# Nanobody design against a Pseudomonadota DUF3240 domain-containing protein

Target: MSLVQLILVAPANLEETLAEYLLAHPEWGGAFTLLHVEGRGSREHALTPQEQVRGRVARTQFQVVLEADAASHLLAELKLAFPKRDVAWWLTPVLDFGRLA

Starting nanobody, numbered sequentially: QVQLQESGGGLVQPGGSLRLSCAASGTSSGNHIKGWYRQAPGKERELVASISSRGRTDYAESVEGRFTISRDNVKNTLYLQMNSLKPEDTAMYYCRDLKTQSWGQGTQVTVSS

Computed backbone of the complex, before any changes:
Amino acid sequence: MSLVQLILVAPANLEETLAEYLLAHPEWGGAFTLLHVEGRGSREHALTPQEQVRGRVARTQFQVVLEADAASHLLAELKLAFPKRDVAWWLTPVLDFGRLA
Amino acid sequence: QVQLQESGGGLVQPGGSLRLSCAASGTSSGNHIKGWYRQAPGKERELVASISSRGRTDYAESVEGRFTISRDNVKNTLYLQMNSLKPEDTAMYYCRDLKTQSWGQGTQVTVSS
């Protein structure tokens, strides 16, 4: 019924694979934007030695605006495509979305 | 209709090697992002390795340095070279075309000490 923003935060080394997967499935979301970010927190146990020393983790944040039902479908497919990968996700409501063209 | 067919599994001793092949046909024969998955009895399926249409590869931590994913686009075949095999690698191995969502039927790999 409503629009949401799906946020995916993935390890930097998974960026290319996850990006290609999203582009291959435009029917579910397809278009997205990326942010290169640093993570901190209790999930640092899977870090590289350099990341463990610094306490900071390089991550890529994907942002996709889509219908809430489509987001649920995309999440189910991502769980099948990338099982057991360290990808955090959440949804935020979007009041409206459009393009000026 | 079978679009992906795995082969090359078998019984091997720890430290041994195997090369898995996955022949693609139909809509899955294109240069698509593809992956190898495995599932041991009583465990959830996991992504072992993937290869993008540009040839970029990704590996599960448990196999990095030991396994190599590759492809031959002329033969429409995906490969998984598995070296330094351990009993923990025992599983049914599946190939998948991540664009078409097609799965192969699987090939068994058993590493017996």

All structures and outcomes here came from computational prediction rather than measurement.

Trial 1. S52T and D58E changed the binder's CDR2, where Ser52 grazed target Glu20, and Asp58 touched target Leu14 and formed a salt bridge with Arg85. With both applied, binding was presumably enhanced, and the variant became the current lead. Thr52 hydrogen-bonded to target Glu16 and packed against it and Thr17, while Glu58 kept its contacts and added packing on Arg85. Either slightly larger side chain may have improved the fit.

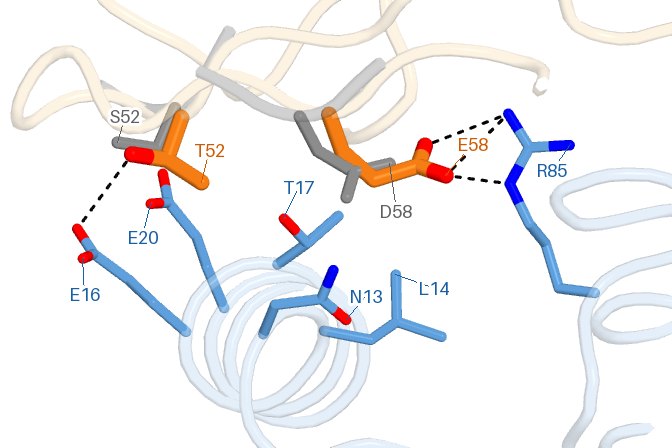
S52T and D58E near target Glu16, Thr17 and Arg85, with old side chains gray, new ones orange and target residues blue. Here and below, any dashes link polar atoms that lie close in one sampled model; the discussion ignores those that don't recur across predictions.

Trial 2. I33H and S53H replaced CDR1's Ile33, which lay against target Thr17 and Glu20, and CDR2's Ser53, which hydrogen-bonded to Glu20 through backbone and side chain. Recognition was predicted to deteriorate sharply. No reliable pose emerged, perhaps because the rings crowded the target helix.

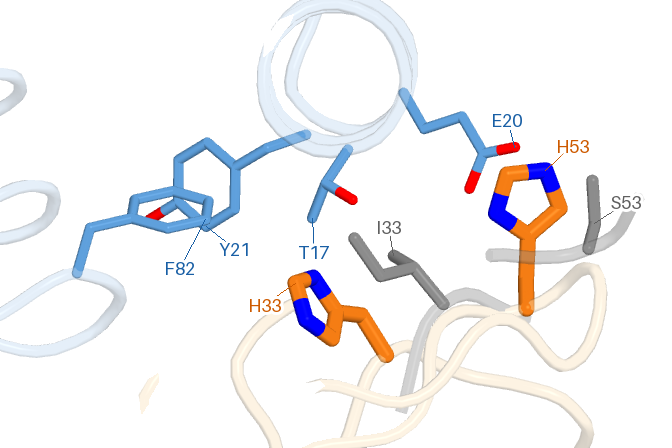
I33H and S53H beside target Thr17, Glu20 and Tyr21.

Trial 3. R54Y altered a CDR2 arginine that brushed target Glu16 and Glu20, and K99M a CDR3 lysine resting on target Ala24. The modelled result was much poorer binding. The complex could not be placed with confidence; losing positive charge near an acidic helix may have contributed.

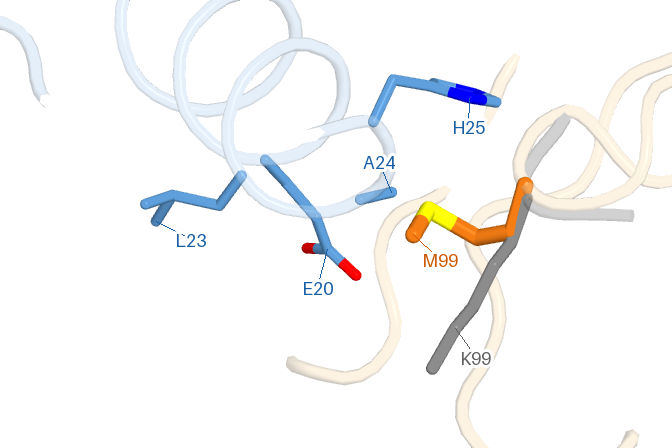
K99M, overlaid on the earlier pose, near target Ala24 and His25.

Trial 4. I33Y and R96Y put tyrosines in place of Ile33, on target Thr17 and Glu20, and CDR3's Arg96, which just reached target Glu77, Leu80 and Ala81. With these applied, binding was presumably greatly reduced. The pose was uncertain, and either ring might have been too bulky.

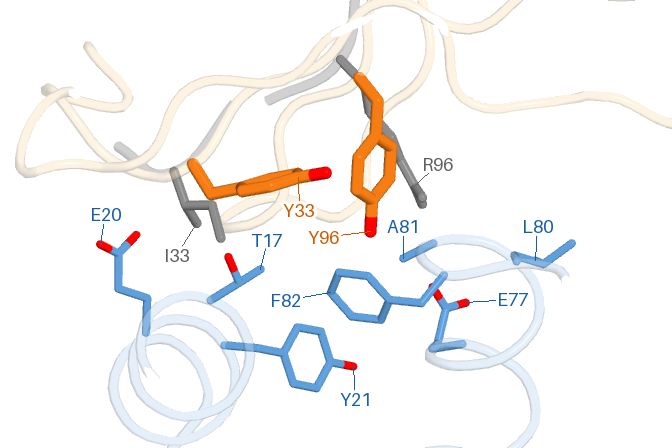
I33Y and R96Y among target Thr17, Glu20, Glu77 and Ala81.

Trial 5. L98T and Q101V shortened two CDR3 residues. Leu98 packed against target Tyr21 and Phe82, with a backbone hydrogen bond to His25, and Gln101 lay on target His25 and Trp28. Predicted recognition deteriorated severely. No dependable complex formed, possibly because the shorter side chains covered this aromatic patch poorly.

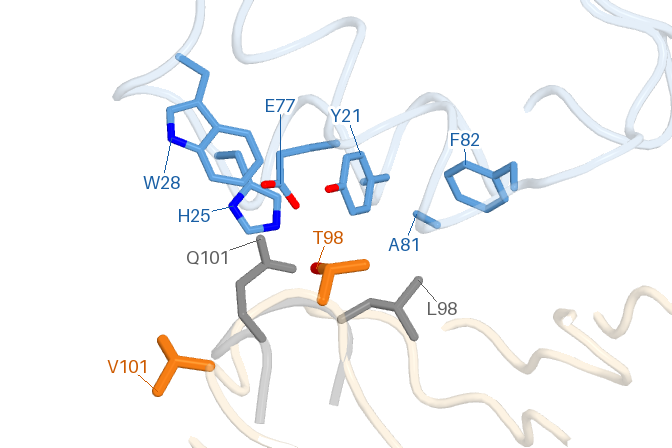
L98T and Q101V, overlaid on the earlier pose, near target Tyr21, His25 and Trp28.

Trial 6. Q101L alone replaced the glutamine lying on target His25 and Trp28. The computed verdict was poorer binding. Leu101 touched the same rings, adding no new partner, while binder Leu98 lost target Phe82, which may explain the decline.

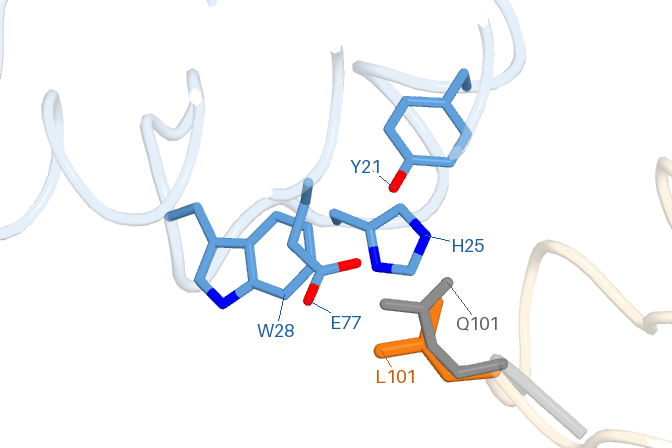
Q101L beside target His25 and Trp28.

Trial 7. R56Y and K99Y replaced CDR2's Arg56, against target Glu16, and Lys99, against target Ala24. With both applied, binding was presumably much reduced. No credible pose remained; either the added rings or the lost positive charges could have been responsible.

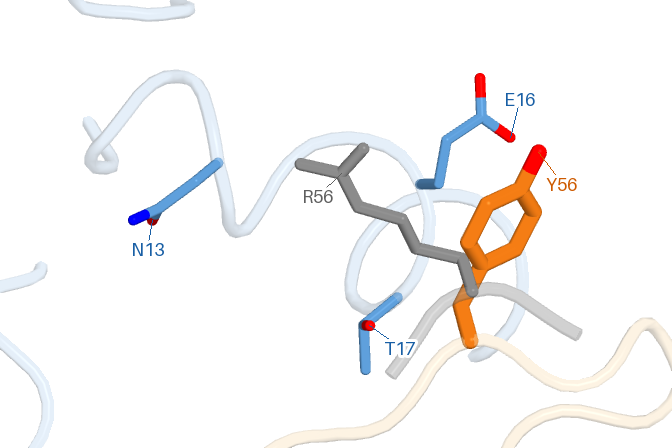
R56Y near target Asn13, Glu16 and Thr17.

Trial 8. H32N changed a CDR1 histidine that skimmed target Glu20, and T52N the threonine that hydrogen-bonded to target Glu16 and packed on it and Thr17. Recognition was expected to deteriorate. Asn32 remained marginal, while Asn52 kept the hydrogen bond but traded its packing for contact with Glu20. That packing may have mattered, although neither mutation was tested alone.

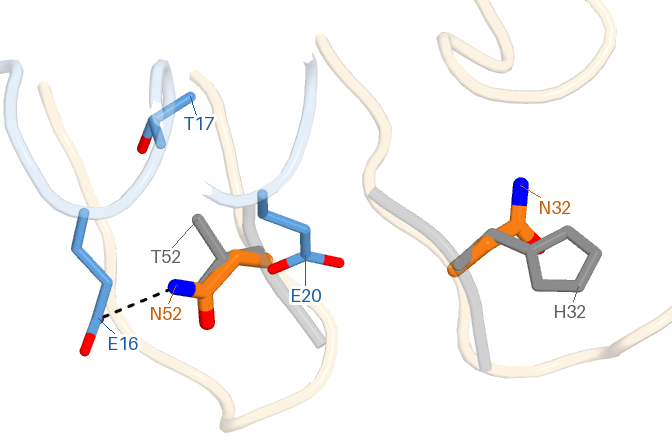
H32N and T52N near target Glu16, Thr17 and Glu20.

Trial 9. E58D shortened the residue touching target Leu14 and paired with Arg85, while L98F enlarged the one contacting target Tyr21, Phe82 and His25. The prediction came out as far poorer binding. Asp58 lost only its packing on Arg85, and Phe98 kept leucine's contacts. Binder Lys99 and Gln101 gained hydrogen bonds to target Ala24's backbone and His25, respectively, while binder Leu47 stopped packing on Arg85 and Gln101 left Trp28. These shifts did not readily explain so large a drop.

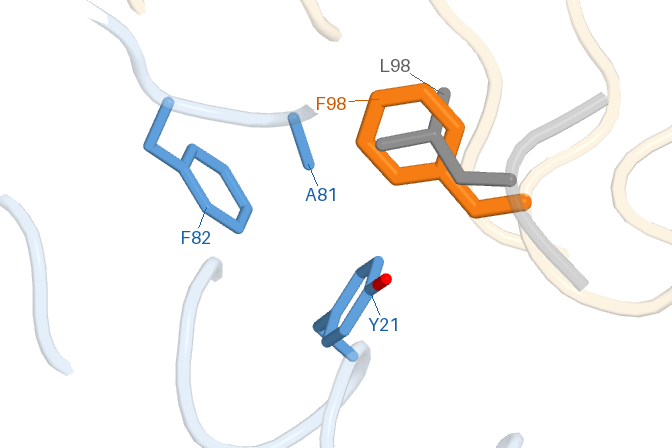
L98F beside target Tyr21, Ala81 and Phe82.

Trial 10. T52M and R56S altered Thr52, on target Glu16 and Thr17, and Arg56, also on Glu16. With the pair applied, binding was presumably greatly reduced. The pose became unreliable. Methionine may have been too long, or serine may have left Glu16 without a positive neighbour.

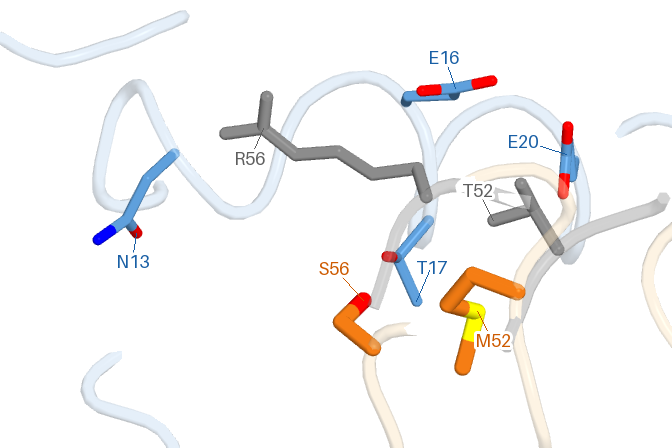
T52M and R56S near target Glu16 and Thr17.

Trial 11. T52R alone replaced the threonine nestled against target Glu16 and Thr17. Modelled recognition deteriorated sharply. No confident placement was found despite the complementary charge, suggesting that position 52 lacked room for a long side chain.

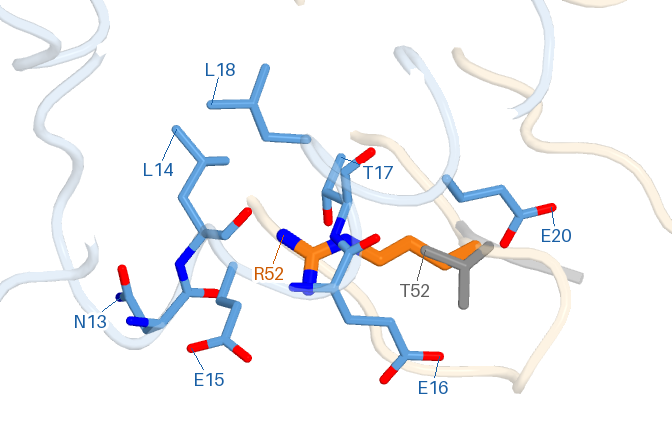
T52R, overlaid on the earlier pose, near target Glu16, Thr17 and Glu20.

Trial 12. K34M changed a CDR1 residue with no steady target contact, and E58D again shortened the partner of target Leu14 and Arg85. On balance, predicted binding was essentially unaffected, and the current lead stayed. Met34 made no steady contact either, and Asp58 kept Leu14 and the salt bridge. Packing was lost between Asp58 and Arg85, binder Leu98 and target Phe82, and binder Gln101 and target Trp28. Either acid seemed acceptable at 58, pointing toward L98F as the main problem in trial 9.

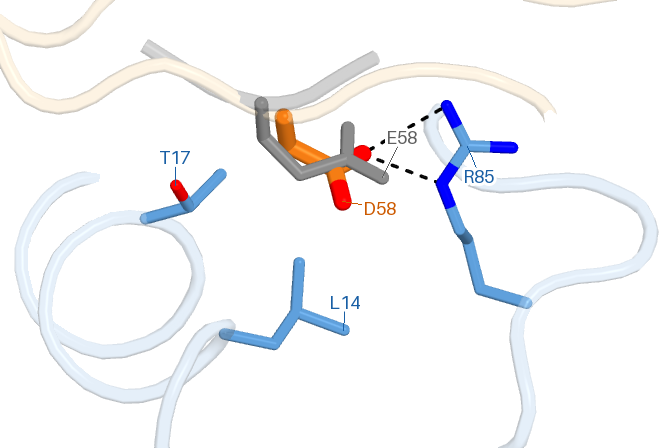
E58D beside target Leu14 and Arg85.

Trial 13. T52V removed the hydroxyl from the residue hydrogen-bonded to target Glu16 and packed on it and Thr17, while R56K changed another neighbour of Glu16. With both applied, binding was presumably enhanced, and this became the current lead. Val52 lacked the hydrogen bond but packed on Glu16, Thr17 and Glu20, and Lys56 stayed on Glu16. Binder Ile33 gained target Tyr21, while binder Leu47 lost target Pro83. A compact, branched shape may have mattered more at 52 than polarity, though lysine could share the credit.

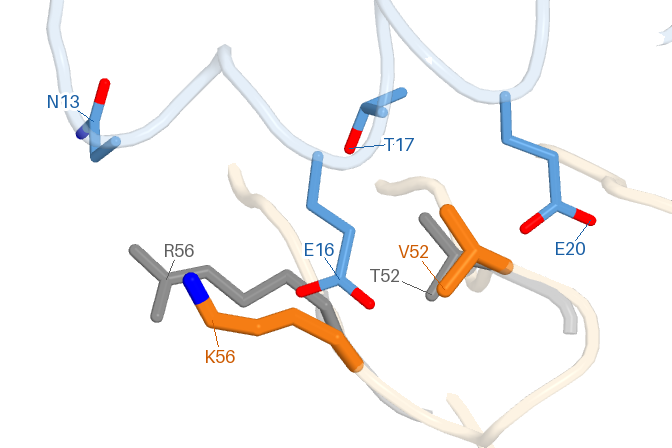
T52V and R56K against target Glu16, Thr17 and Glu20.

Trial 14. I33Y and L98M replaced Ile33, now on target Thr17, Glu20 and Tyr21, and Leu98, on Tyr21 with its backbone bonded to His25. Recognition was predicted to deteriorate severely. No trustworthy pose resulted, as in trial 4, casting suspicion on Tyr33 without clearing Met98.

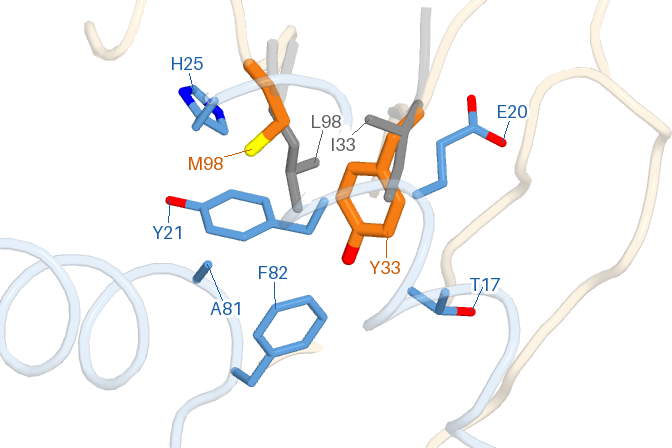
I33Y and L98M, overlaid on the earlier pose, around target Thr17, Glu20 and Tyr21.

Trial 15. R54N and R96I removed two arginines. In the current lead, Arg54 formed a salt bridge with target Glu16, and Arg96 hydrogen-bonded to the backbone of target Leu80. The computed outcome was much poorer binding. The pose was unresolved, plausibly because one or both polar links were needed.

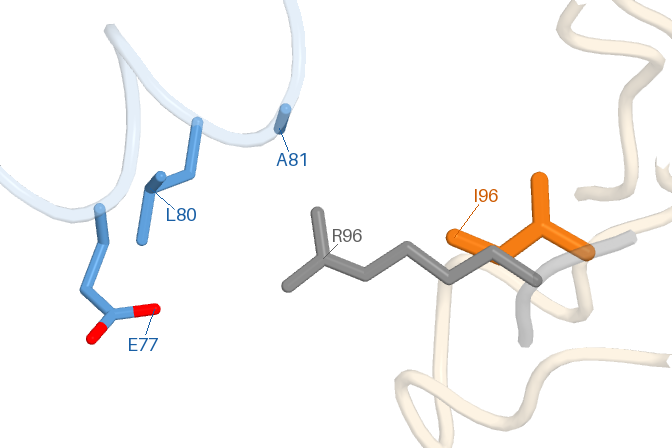
R96I near target Glu77, Leu80 and Ala81.

Trial 16. Q101L returned in a background where Gln101 hydrogen-bonded to target Tyr21 and Glu77 and packed on His25. With it applied, binding was presumably enhanced, making this the current lead. Leu101 gave up the hydrogen bonds but covered both His25 and Trp28. Unlike in trial 6, the Trp28 contact was a gain and binder Leu98 had no Phe82 contact to lose, which may explain the reversal.

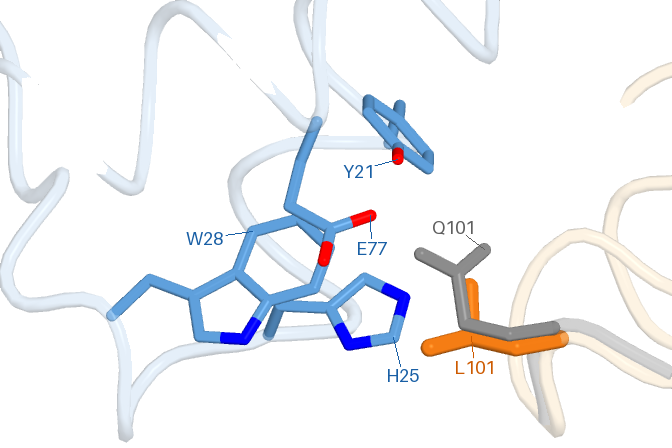
Q101L among target Tyr21, His25, Trp28 and Glu77.

Trial 17. S53D and L98W replaced Ser53, hydrogen-bonded to target Glu20, and Leu98, in contact with target Tyr21 and His25. Recognition was expected to deteriorate greatly. No convincing pose appeared. Aspartate could have repelled Glu20, and tryptophan could have crowded the interface.

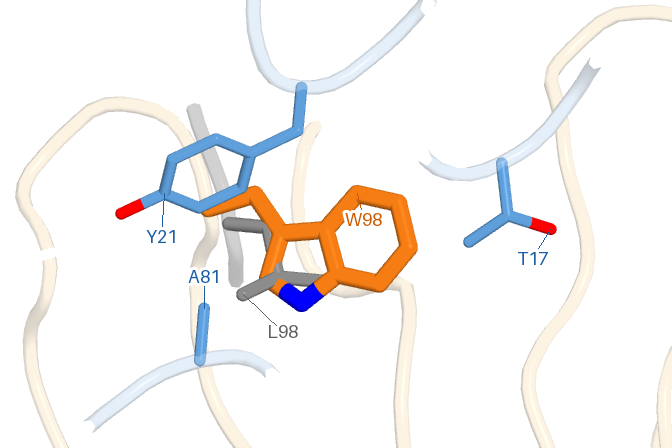
L98W near target Thr17, Tyr21 and Ala81.

Trial 18. L98W alone replaced the leucine packed on target Tyr21 and backbone-bonded to His25. The prediction was far poorer binding. Trp98 kept those contacts and added target Thr17 and Phe82. Binder Leu47 gained target Pro83, and binder Arg96 and Leu101 reached target Glu77 by a salt bridge and packing, respectively. However, binder Ile33 lost Thr17, Glu20 and Tyr21, suggesting that the large ring displaced it at a cost the new contacts could not repay.

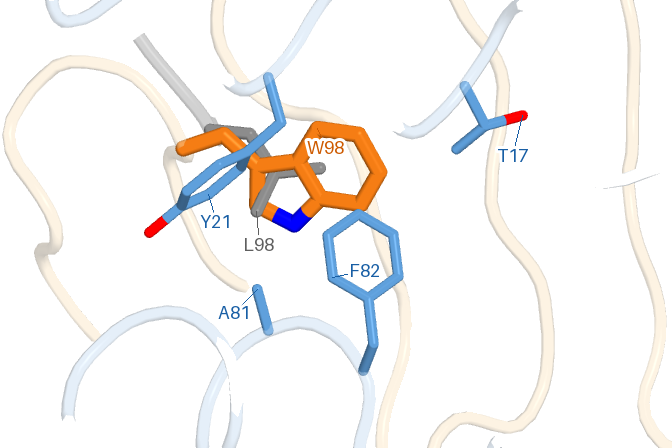
L98W among target Thr17, Tyr21, Ala81 and Phe82.

The best design came from trial 16 and carried S52V, R56K, D58E and Q101L. It had a confidently modelled interface and was predicted to bind far better than the starting nanobody.

Final sequence: QVQLQESGGGLVQPGGSLRLSCAASGTSSGNHIKGWYRQAPGKERELVASIVSRGKTEYAESVEGRFTISRDNVKNTLYLQMNSLKPEDTAMYYCRDLKTLSWGQGTQVTVSS

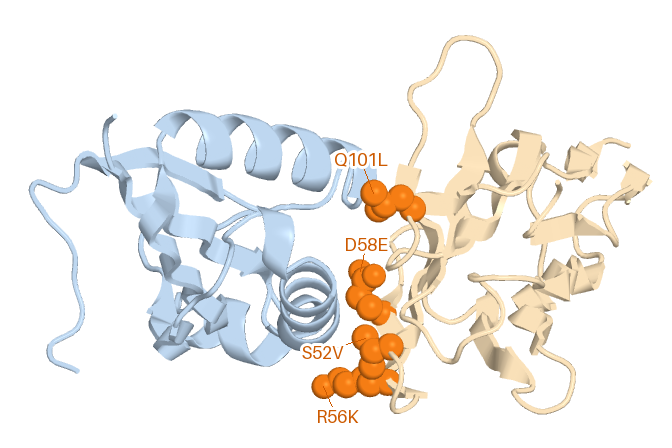
The final complex, with the target pale blue, the binder pale orange and side chains differing from the start as orange spheres.

Against the target helix bearing Glu16, Thr17 and Glu20, the predictions favored compact binder residues: isoleucine at 33, valine or threonine at 52, and serines at 50 and 53 hydrogen-bonding to Thr17 and Glu20. The best design also kept positive charges at 54 and 56 beside target Glu16, and an acid at 58 paired with target Arg85. Its framework residues Tyr37, Glu44 and Leu47, never varied, held the target stretch from Ala81 to Arg85.

At the target's aromatic patch, the predictions favored leucine at 98 against Tyr21. Leucine at 101, over His25 and Trp28, helped in only one of two backgrounds. They disfavored long side chains at 52 and large rings at 98, even when those added contacts. Rings at 33, replacement of Ser53, and loss of the positive charge at 54, 56, 96 or 99 also looked best avoided, although these were tested only in pairs.